A glycine, the one residue without a side chain, lay amid leucines and isoleucines in the binding site of the target, a DUF507 family protein from an Acidobacteriota bacterium. Charged residues bordered this largely helical surface. The structures and binding effects described here, however plausible, were predictions rather than measurements.

The target sequence was: MDAGKLSTEKMLHLSHVILKGLQAIQGLTLNQPANDVRNRLLAILRDEMRRDLQIENRARRKITSQRRNIPEGSPEWDILFRKYYEEELSARRRS

The starting binder, an 83-residue miniprotein, was: MSEKLEKELKEKLKKNPAAAKFYKQLRKEIKDETDLRYAIKVSARFLSDAKKSDGIINPRLIEVLEIMAEYSDYKHAEYRRKR

Modelled complex:
Amino acid sequence: MDAGKLSTEKMLHLSHVILKGLQAIQGLTLNQPANDVRNRLLAILRDEMRRDLQIENRARRKITSQRRNIPEGSPEWDILFRKYYEEELSARRRS
Amino acid sequence: MSEKLEKELKEKLKKNPAAAKFYKQLRKEIKDETDLRYAIKVSARFLSDAKKSDGIINPRLIEVLEIMAEYSDYKHAEYRRKR
Repeated sequence: MDAGKLSTEKMLHLSHVILKGLQAIQGLTLNQPANDVRNRLLAILRDEMRRDLQIENRARRKITSQRRNIPEGSPEWDILFRKYYEEELSARRRS
Repeated sequence: MSEKLEKELKEKLKKNPAAAKFYKQLRKEIKDETDLRYAIKVSARFLSDAKKSDGIINPRLIEVLEIMAEYSDYKHAEYRRKR
């Protein structure tokens, strides 16, 4: 996992925005102190980013397993990447 | 896929003002589409986890947010060609 300074600052900002939105939901009770909720949101955010990278890597590996060399950035690459990326999204929901 | 999810999402948002308000709150503060996608996904997962441990959370709100998260994933896949 690689977390640069700009990435950390954005994650902190997003966690704050999410917490603010959750606190505004009428009828929602947060059973933890606000800071603990924000830390949990950060942990989930980091995990979601890691999972997204894993999906991207699986899709990329499916492209590179083709018999032909398909250059990254080509129209065919983009079509295949989207196809395989969506397949990996669907597979995640089953597990 | 995203067209089916978009139709379903629109219908469910009409029936759940709390979900619509939450989305509008996030949209107001978050301009980047990728950032918004993560905010939605994180929110849905946090509330889903809390439901399992607490049972107080309105399950219809959680359902709408989970559909929203799924829709945002497929929209993201549609836009990744150059971003």

The binder met the target mainly through its second, third and fourth helices. Each design was made from, and compared with, the best one so far, called the template. Mutations always refer to the binder.

The first design changed tyrosine 38 to proline, phenylalanine 46 to arginine, aspartate 54 to asparagine and arginine 81 to glutamate. The modelled interaction became much weaker. No reliable binding arrangement emerged. In the template, Phe46 had nestled among the target's Leu22, Leu30, Val37, Leu41 and Ile44, an unlikely home for a charge. Proline may also have distorted the third helix where Tyr38 had met the target's Leu45 and Met49.

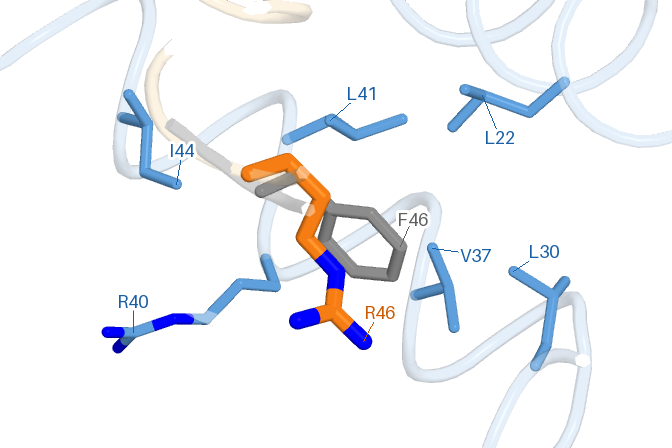
Phenylalanine 46 to arginine, with the old side chain gray, the new one orange, and target residues including Leu22, Val37 and Leu41 blue. Only one of the repeated predictions is pictured each time, with dashes for its possible hydrogen bonds; a bond that most other predictions lack is treated as absent in the text.

Changing glutamine 25 to alanine, leucine 26 to histidine and isoleucine 30 to leucine weakened the modelled interaction. Leu30 kept isoleucine's contacts with the target's Leu14 and Val17. His26 settled against the target's Gly21, however, and the binder's Phe22 lost the target's Leu22. A polar ring may have suited this greasy patch poorly.

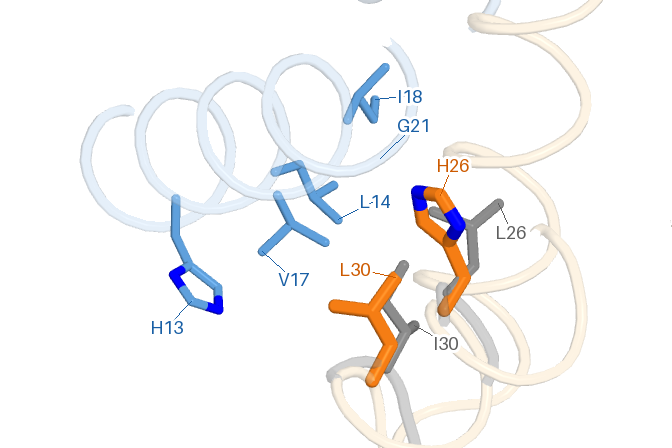
Isoleucine 30 to leucine and leucine 26 to histidine, near the target's Leu14, Val17, Ile18 and Gly21.

With aspartate 49 to serine, glutamate 70 to leucine and aspartate 73 to histidine, the modelled interaction again grew weaker. Ser49 offered the target's Arg40 a hydrogen bond in place of a salt bridge, and Leu70 touched the target's Arg93 without pairing with its charge. His73 stayed against the target's Leu89. Removing three acids opposite an arginine-rich surface probably accounted for the loss.

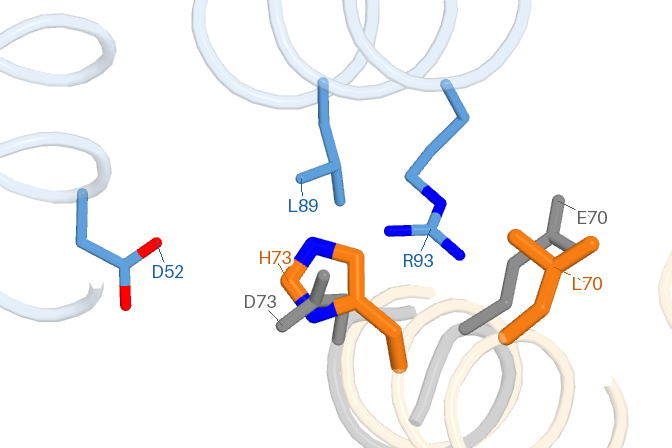
Aspartate 73 to histidine and glutamate 70 to leucine, with the target's Asp52, Leu89 and Arg93.

Another design combined aspartate 35 to alanine, tyrosine 38 to phenylalanine and glutamate 78 to tyrosine. The modelled interaction was essentially unchanged, and the template stayed. Ala35 gave up a salt bridge to the target's Lys10, while Phe38 exchanged a hydrogen bond to the target's Asp52 for packing against that residue and Leu6. Tyr78, like the glutamate, leaned on the target's Arg82. Either the polar bonds mattered little or new contacts offset them.

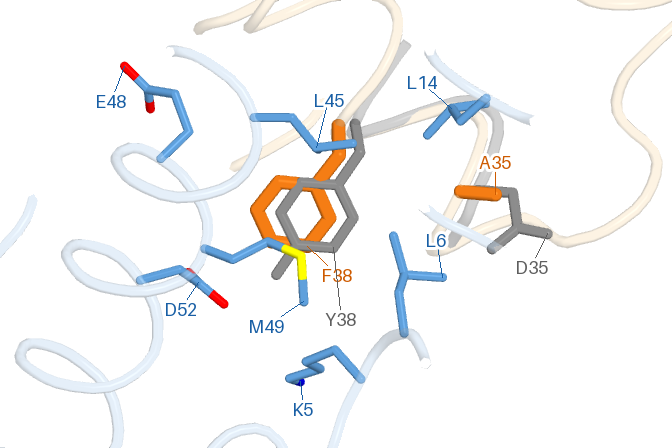
Tyrosine 38 to phenylalanine and aspartate 35 to alanine, beside the target's Leu6, Leu14, Met49 and Asp52.

Glutamine 25 to arginine, alanine 39 to valine, leucine 61 to glycine and arginine 81 to asparagine together gave a weaker modelled interaction. The binder shifted on the target. Val39 added a contact with the target's Leu14, but Gly61 lacked a side chain to cover the target's Ile25, and Asn81 found no lasting partner. The binder's Leu47 also left the target's Leu22, suggesting looser hydrophobic packing.

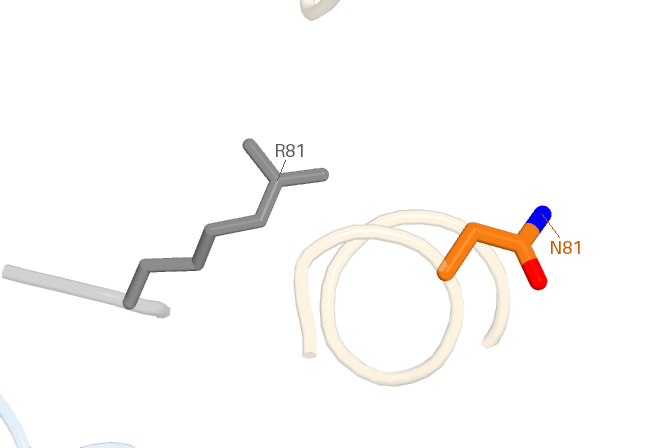
Arginine 81 to asparagine, with the old binder superimposed on the new pose and no target residue near enough to be drawn.

When phenylalanine 22 to glutamine was joined by leucine 26 to valine, lysine 41 to tyrosine and serine 43 to phenylalanine, the modelled interaction weakened sharply. The complex could not be modelled with confidence. The mutations removed the ring that had covered the target's Gly21, Leu22 and Ile25, along with the lysine that had paired with its Glu48. Phe43 may also have been too bulky near the target's Ile18.

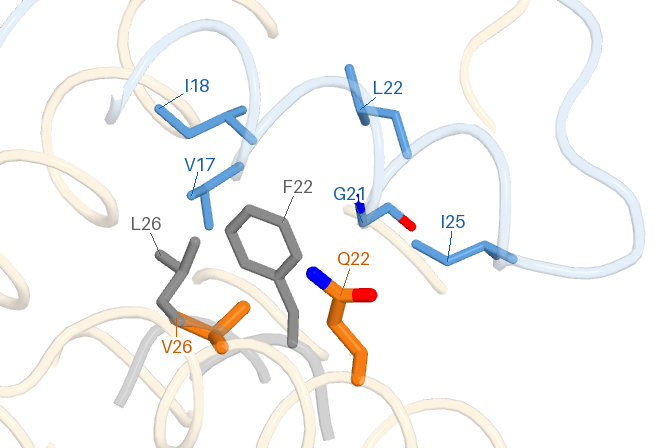
Phenylalanine 22 to glutamine and leucine 26 to valine, facing the target's Val17, Ile18, Gly21, Leu22 and Ile25.

Valine 42 to methionine, aspartate 54 to leucine and arginine 81 to glutamine left the modelled interaction about level, so the template was retained. Met42 kept valine's hydrophobic partners and also reached the target's Leu14. Leu54 traded a hydrogen bond to the target's Asn31 for contact with its Leu28 and Leu30, and Gln81 hydrogen-bonded to its Arg82. These added contacts brought no evident benefit.

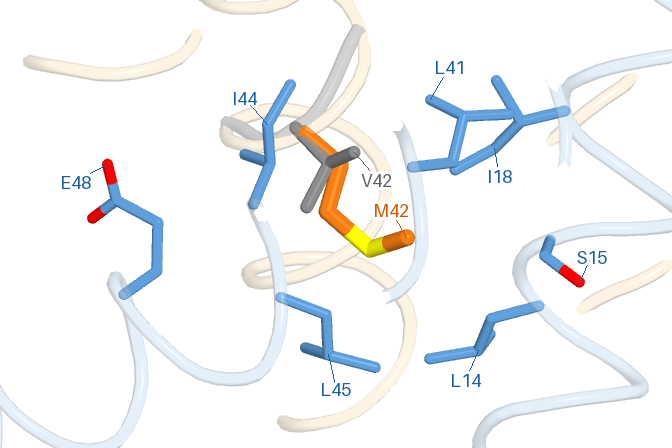
Valine 42 to methionine, among the target's Leu14, Ile18, Leu41, Ile44 and Leu45.

The next design carried glutamine 25 to isoleucine, arginine 45 to leucine, leucine 47 to phenylalanine and arginine 80 to asparagine. Its modelled interaction was far weaker. Leu45 of the binder could not reproduce arginine's salt bridges to the target's Asp47 and Glu48, and Asn80 lost the bridge to its Glu56. Ile25 and Phe47 of the binder each added packing, apparently too little to compensate, while its Ile57 came away from the target's Leu28.

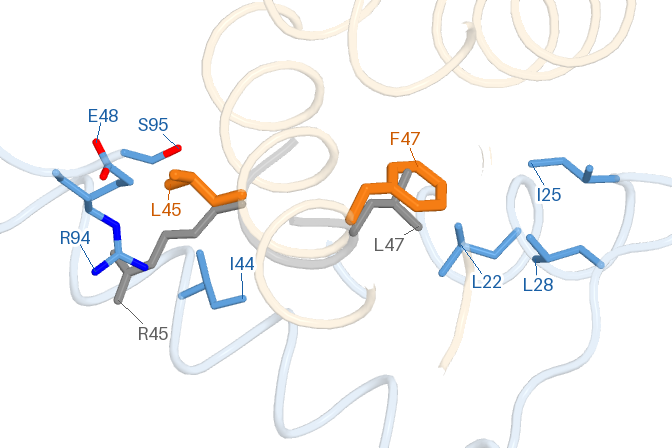
Arginine 45 to leucine and leucine 47 to phenylalanine, with the target's Leu22, Ile25, Leu28, Ile44 and Glu48.

Threonine 34 to asparagine, aspartate 35 to alanine and phenylalanine 46 to tyrosine strengthened the modelled interaction, and this design became the template. Tyr46 kept the ring against the target's Leu22, Val37, Arg40, Leu41 and Ile44, though it no longer met Leu30 there. Ala35 rested on the target's Leu14 without the bridge to Lys10, and Asn34 merely grazed the target's Gly4. The contacts did not explain the gain.

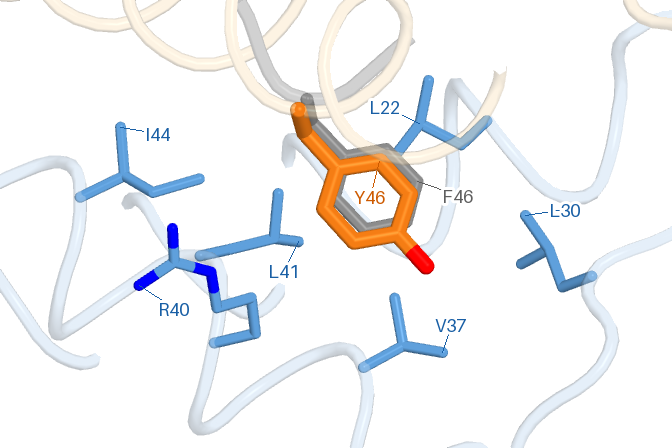
Phenylalanine 46 to tyrosine, surrounded by the target's Leu22, Leu30, Val37, Arg40, Leu41 and Ile44.

Onto this template went glutamine 25 to phenylalanine, tyrosine 38 to phenylalanine, valine 42 to alanine and arginine 81 to alanine. The modelled interaction grew stronger, and all four were carried forward. Where glutamine had hardly reached the target, Phe25 lay across its Val17, Lys20 and Gly21. A glycine leaves room for a flat ring to approach a helix closely, which may have helped. Phe38 gained the target's Leu6, and Ala81 touched its Asp78 and Arg82. Ala42 kept only the target's Leu45, so extensive packing there seemed dispensable.

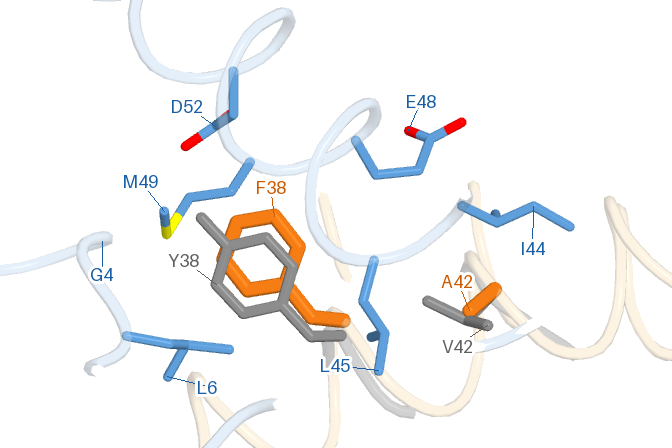
Tyrosine 38 to phenylalanine and valine 42 to alanine, near the target's Leu6, Leu45, Glu48, Met49 and Asp52.

A design with glutamate 70 to arginine, aspartate 73 to threonine and glutamate 78 to histidine had a weaker modelled interaction. In this template, the three acids had formed salt bridges with the target's Arg93, Arg92 and Arg82, respectively. Arg70 now made no stable contact, Thr73 moved to the target's Tyr85, and His78 kept only a hydrogen bond to Arg82. The fourth helix had probably lost useful charge complementarity.

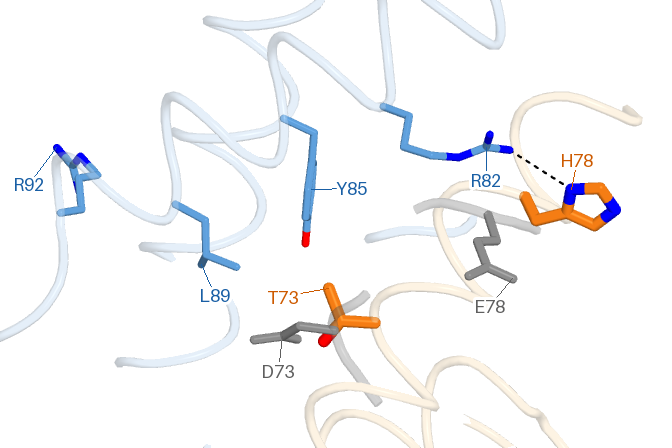
Aspartate 73 to threonine and glutamate 78 to histidine, opposite the target's Arg82, Tyr85, Leu89 and Arg92.

Aspartate 73 to threonine and glutamate 78 to histidine were tried again, now with aspartate 49 to glutamate. Once more the modelled interaction weakened. Glu49 preserved the salt bridge to the target's Arg40, but those to its Arg92 and Arg82 were absent. Since the binder's Glu70 was intact this time, suspicion fell on the shared pair of mutations.

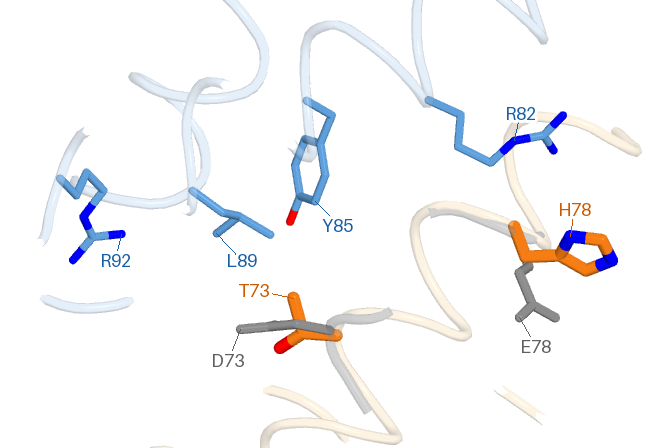
Aspartate 73 to threonine and glutamate 78 to histidine in this design, with the target's Arg82, Tyr85, Leu89 and Arg92.

Alanine 18 to glycine, isoleucine 30 to threonine, phenylalanine 38 to leucine and alanine 81 to methionine made the modelled interaction weaker. Thr30 lost the target's Val17 and only brushed its Leu14. Leu38 held the target's Leu6 and Glu48 but fell short of Met49 and Asp52, and Met81 lost the target's Arg82. Thinner coverage of nonpolar surface was a likely cause.

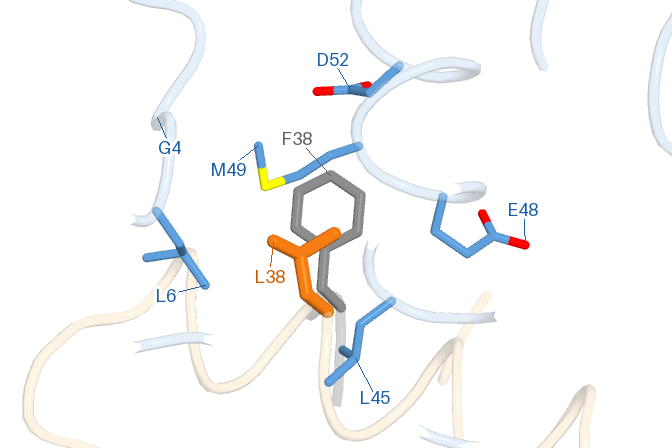
Phenylalanine 38 to leucine, beside the target's Leu6, Leu45, Glu48, Met49 and Asp52.

Phenylalanine 22 to leucine, aspartate 54 to tyrosine, alanine 77 to phenylalanine and glutamate 78 to aspartate produced a much weaker modelled interaction. The binder's new leucine still touched the target's Gly21 and Ile25 but missed its Leu22, and the binder's Leu61 came off that same Ile25. Asp78 kept its bridge to the target's Arg82. Tyr54 reached the target's Gln32 and Phe77 its Arg82 and Glu86, but these outlying gains apparently did not offset the disturbed hydrophobic patch.

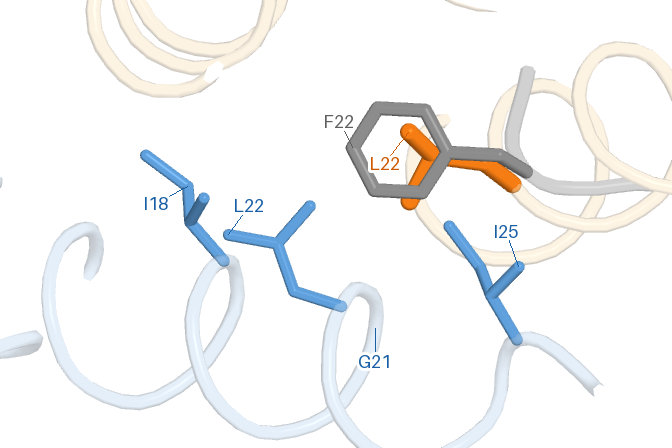
Phenylalanine 22 to leucine, facing the target's Ile18, Gly21, Leu22 and Ile25.

With phenylalanine 22 to arginine, asparagine 34 to phenylalanine, alanine 35 to leucine and aspartate 73 to glutamate, the modelled interaction was greatly weakened. Arg22 hydrogen-bonded to the backbone of the target's Gly21 but also missed its Leu22, and the binder's Phe25 lost the target's Val17. Phe34 and Leu35 added contacts near the target's amino terminus, while Glu73 kept its bridge to Arg92 but approached the like-charged Glu48 of the target. Loss of the ring at position 22 was again a plausible cause.

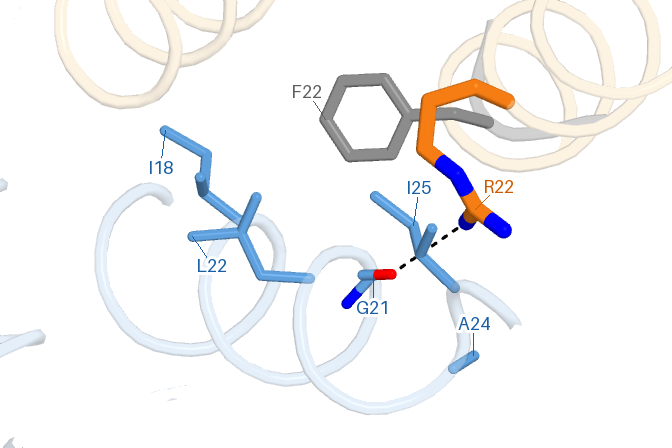
Phenylalanine 22 to arginine, near the target's Gly21, Leu22, Ala24 and Ile25.

Leucine 26 to phenylalanine, alanine 35 to leucine, alanine 39 to valine and arginine 80 to glutamate yielded a weaker modelled interaction. Glu80 stayed on the target's Phe81 but forfeited the salt bridge to its Glu56. The other three side chains were larger and made new contacts, yet Leu35 left the target's Leu14 for its Leu6 and Lys10, and the binder's Phe38 lost Leu6. Crowding and the charge reversal could both have contributed.

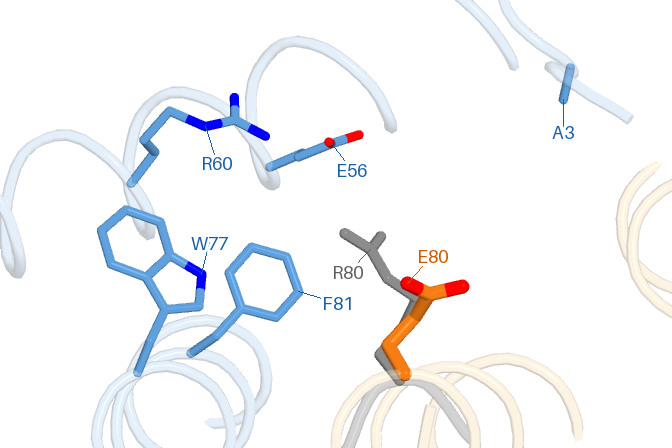
Arginine 80 to glutamate, with the target's Glu56, Arg60, Trp77 and Phe81.

Phenylalanine 25 to methionine, isoleucine 30 to leucine, asparagine 34 to arginine and leucine 47 to isoleucine weakened the modelled interaction substantially. Met25 and Leu30 of the binder each kept only the target's Val17, giving up its Lys20, Gly21 and Leu14 between them. Arg34 reached the target's Lys5 and Leu6. Ile47 retained leucine's partners, but the binder's Asp54 and Ile57 lost the target's Asn31 and Leu28. Shape seemed to matter even among nonpolar side chains.

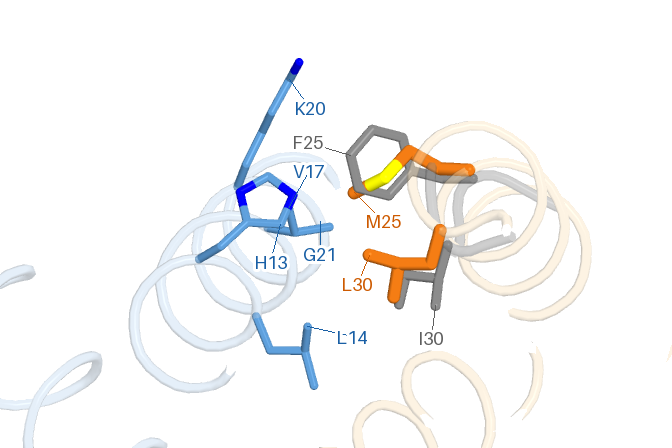
Phenylalanine 25 to methionine and isoleucine 30 to leucine, along the target's Leu14, Val17, Lys20 and Gly21.

After alanine 42 to glycine, aspartate 49 to glutamate and leucine 61 to alanine, the modelled interaction was much weaker. Glu49 still paired with the target's Arg40, but Gly42 scarcely reached its Leu45 and Ala61 no longer met its Ile25. Both truncations probably left gaps, and glycine may have destabilized the third helix.

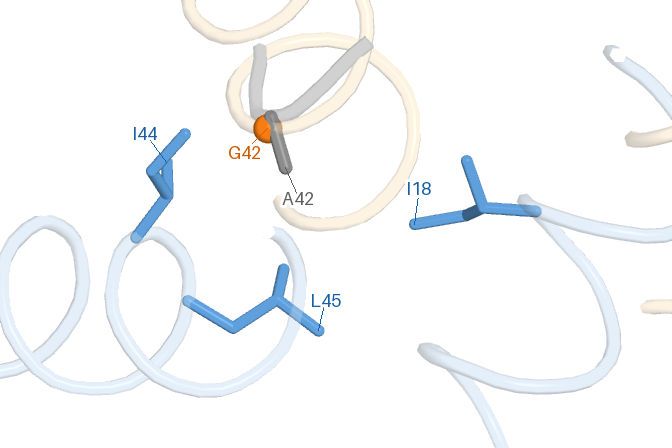
Alanine 42 to glycine, opposite the target's Ile18, Ile44 and Leu45.

The best design overall was the tenth, with a confidently predicted interface and a stronger modelled interaction than the start. It differed from the starting binder at Phe25, Asn34, Ala35, Phe38, Ala42, Tyr46 and Ala81.

Its sequence was: MSEKLEKELKEKLKKNPAAAKFYKFLRKEIKDENALRFAIKASARYLSDAKKSDGIINPRLIEVLEIMAEYSDYKHAEYRAKR

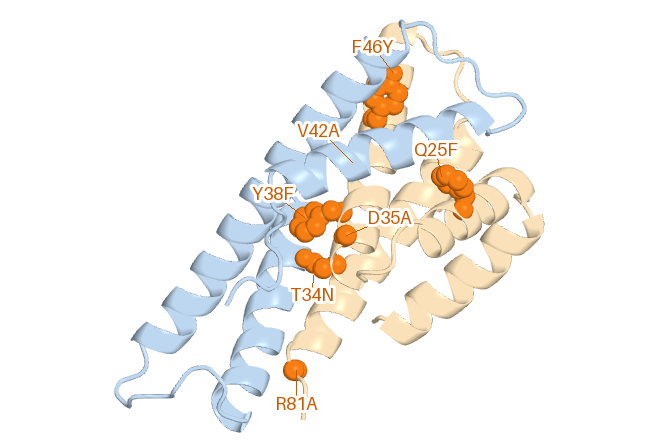
The final complex, with the target pale blue, the binder pale orange and the side chains that differ from the start as orange spheres.

Because no mutation was tested alone, the preferences of individual positions remained inferences. The predictions favored aromatic rings at binder positions 22 and 25 over the target's Gly21, at 38 against its Leu6 and Met49, and at 46 among its Leu22, Val37, Leu41 and Ile44. The binder's Ile30, Leu47 and Leu61 completed this nonpolar surface, and alanine sufficed at 35, 39, 42 and 81.

Around the rim, the predictions favored complementary charges: binder acids at 49, 70, 73 and 78 for the target's Arg40, Arg93, Arg92 and Arg82, and basic residues at 41, 45 and 80 for its Asp47, Glu48 and Glu56. They disfavored replacing the binder's Phe22, putting polar groups in place of its hydrophobic anchors, shortening its Leu61, introducing proline or glycine into its third helix, and removing several salt bridges at once. Extra bulk at the edges generally did not make up for lost packing in the middle.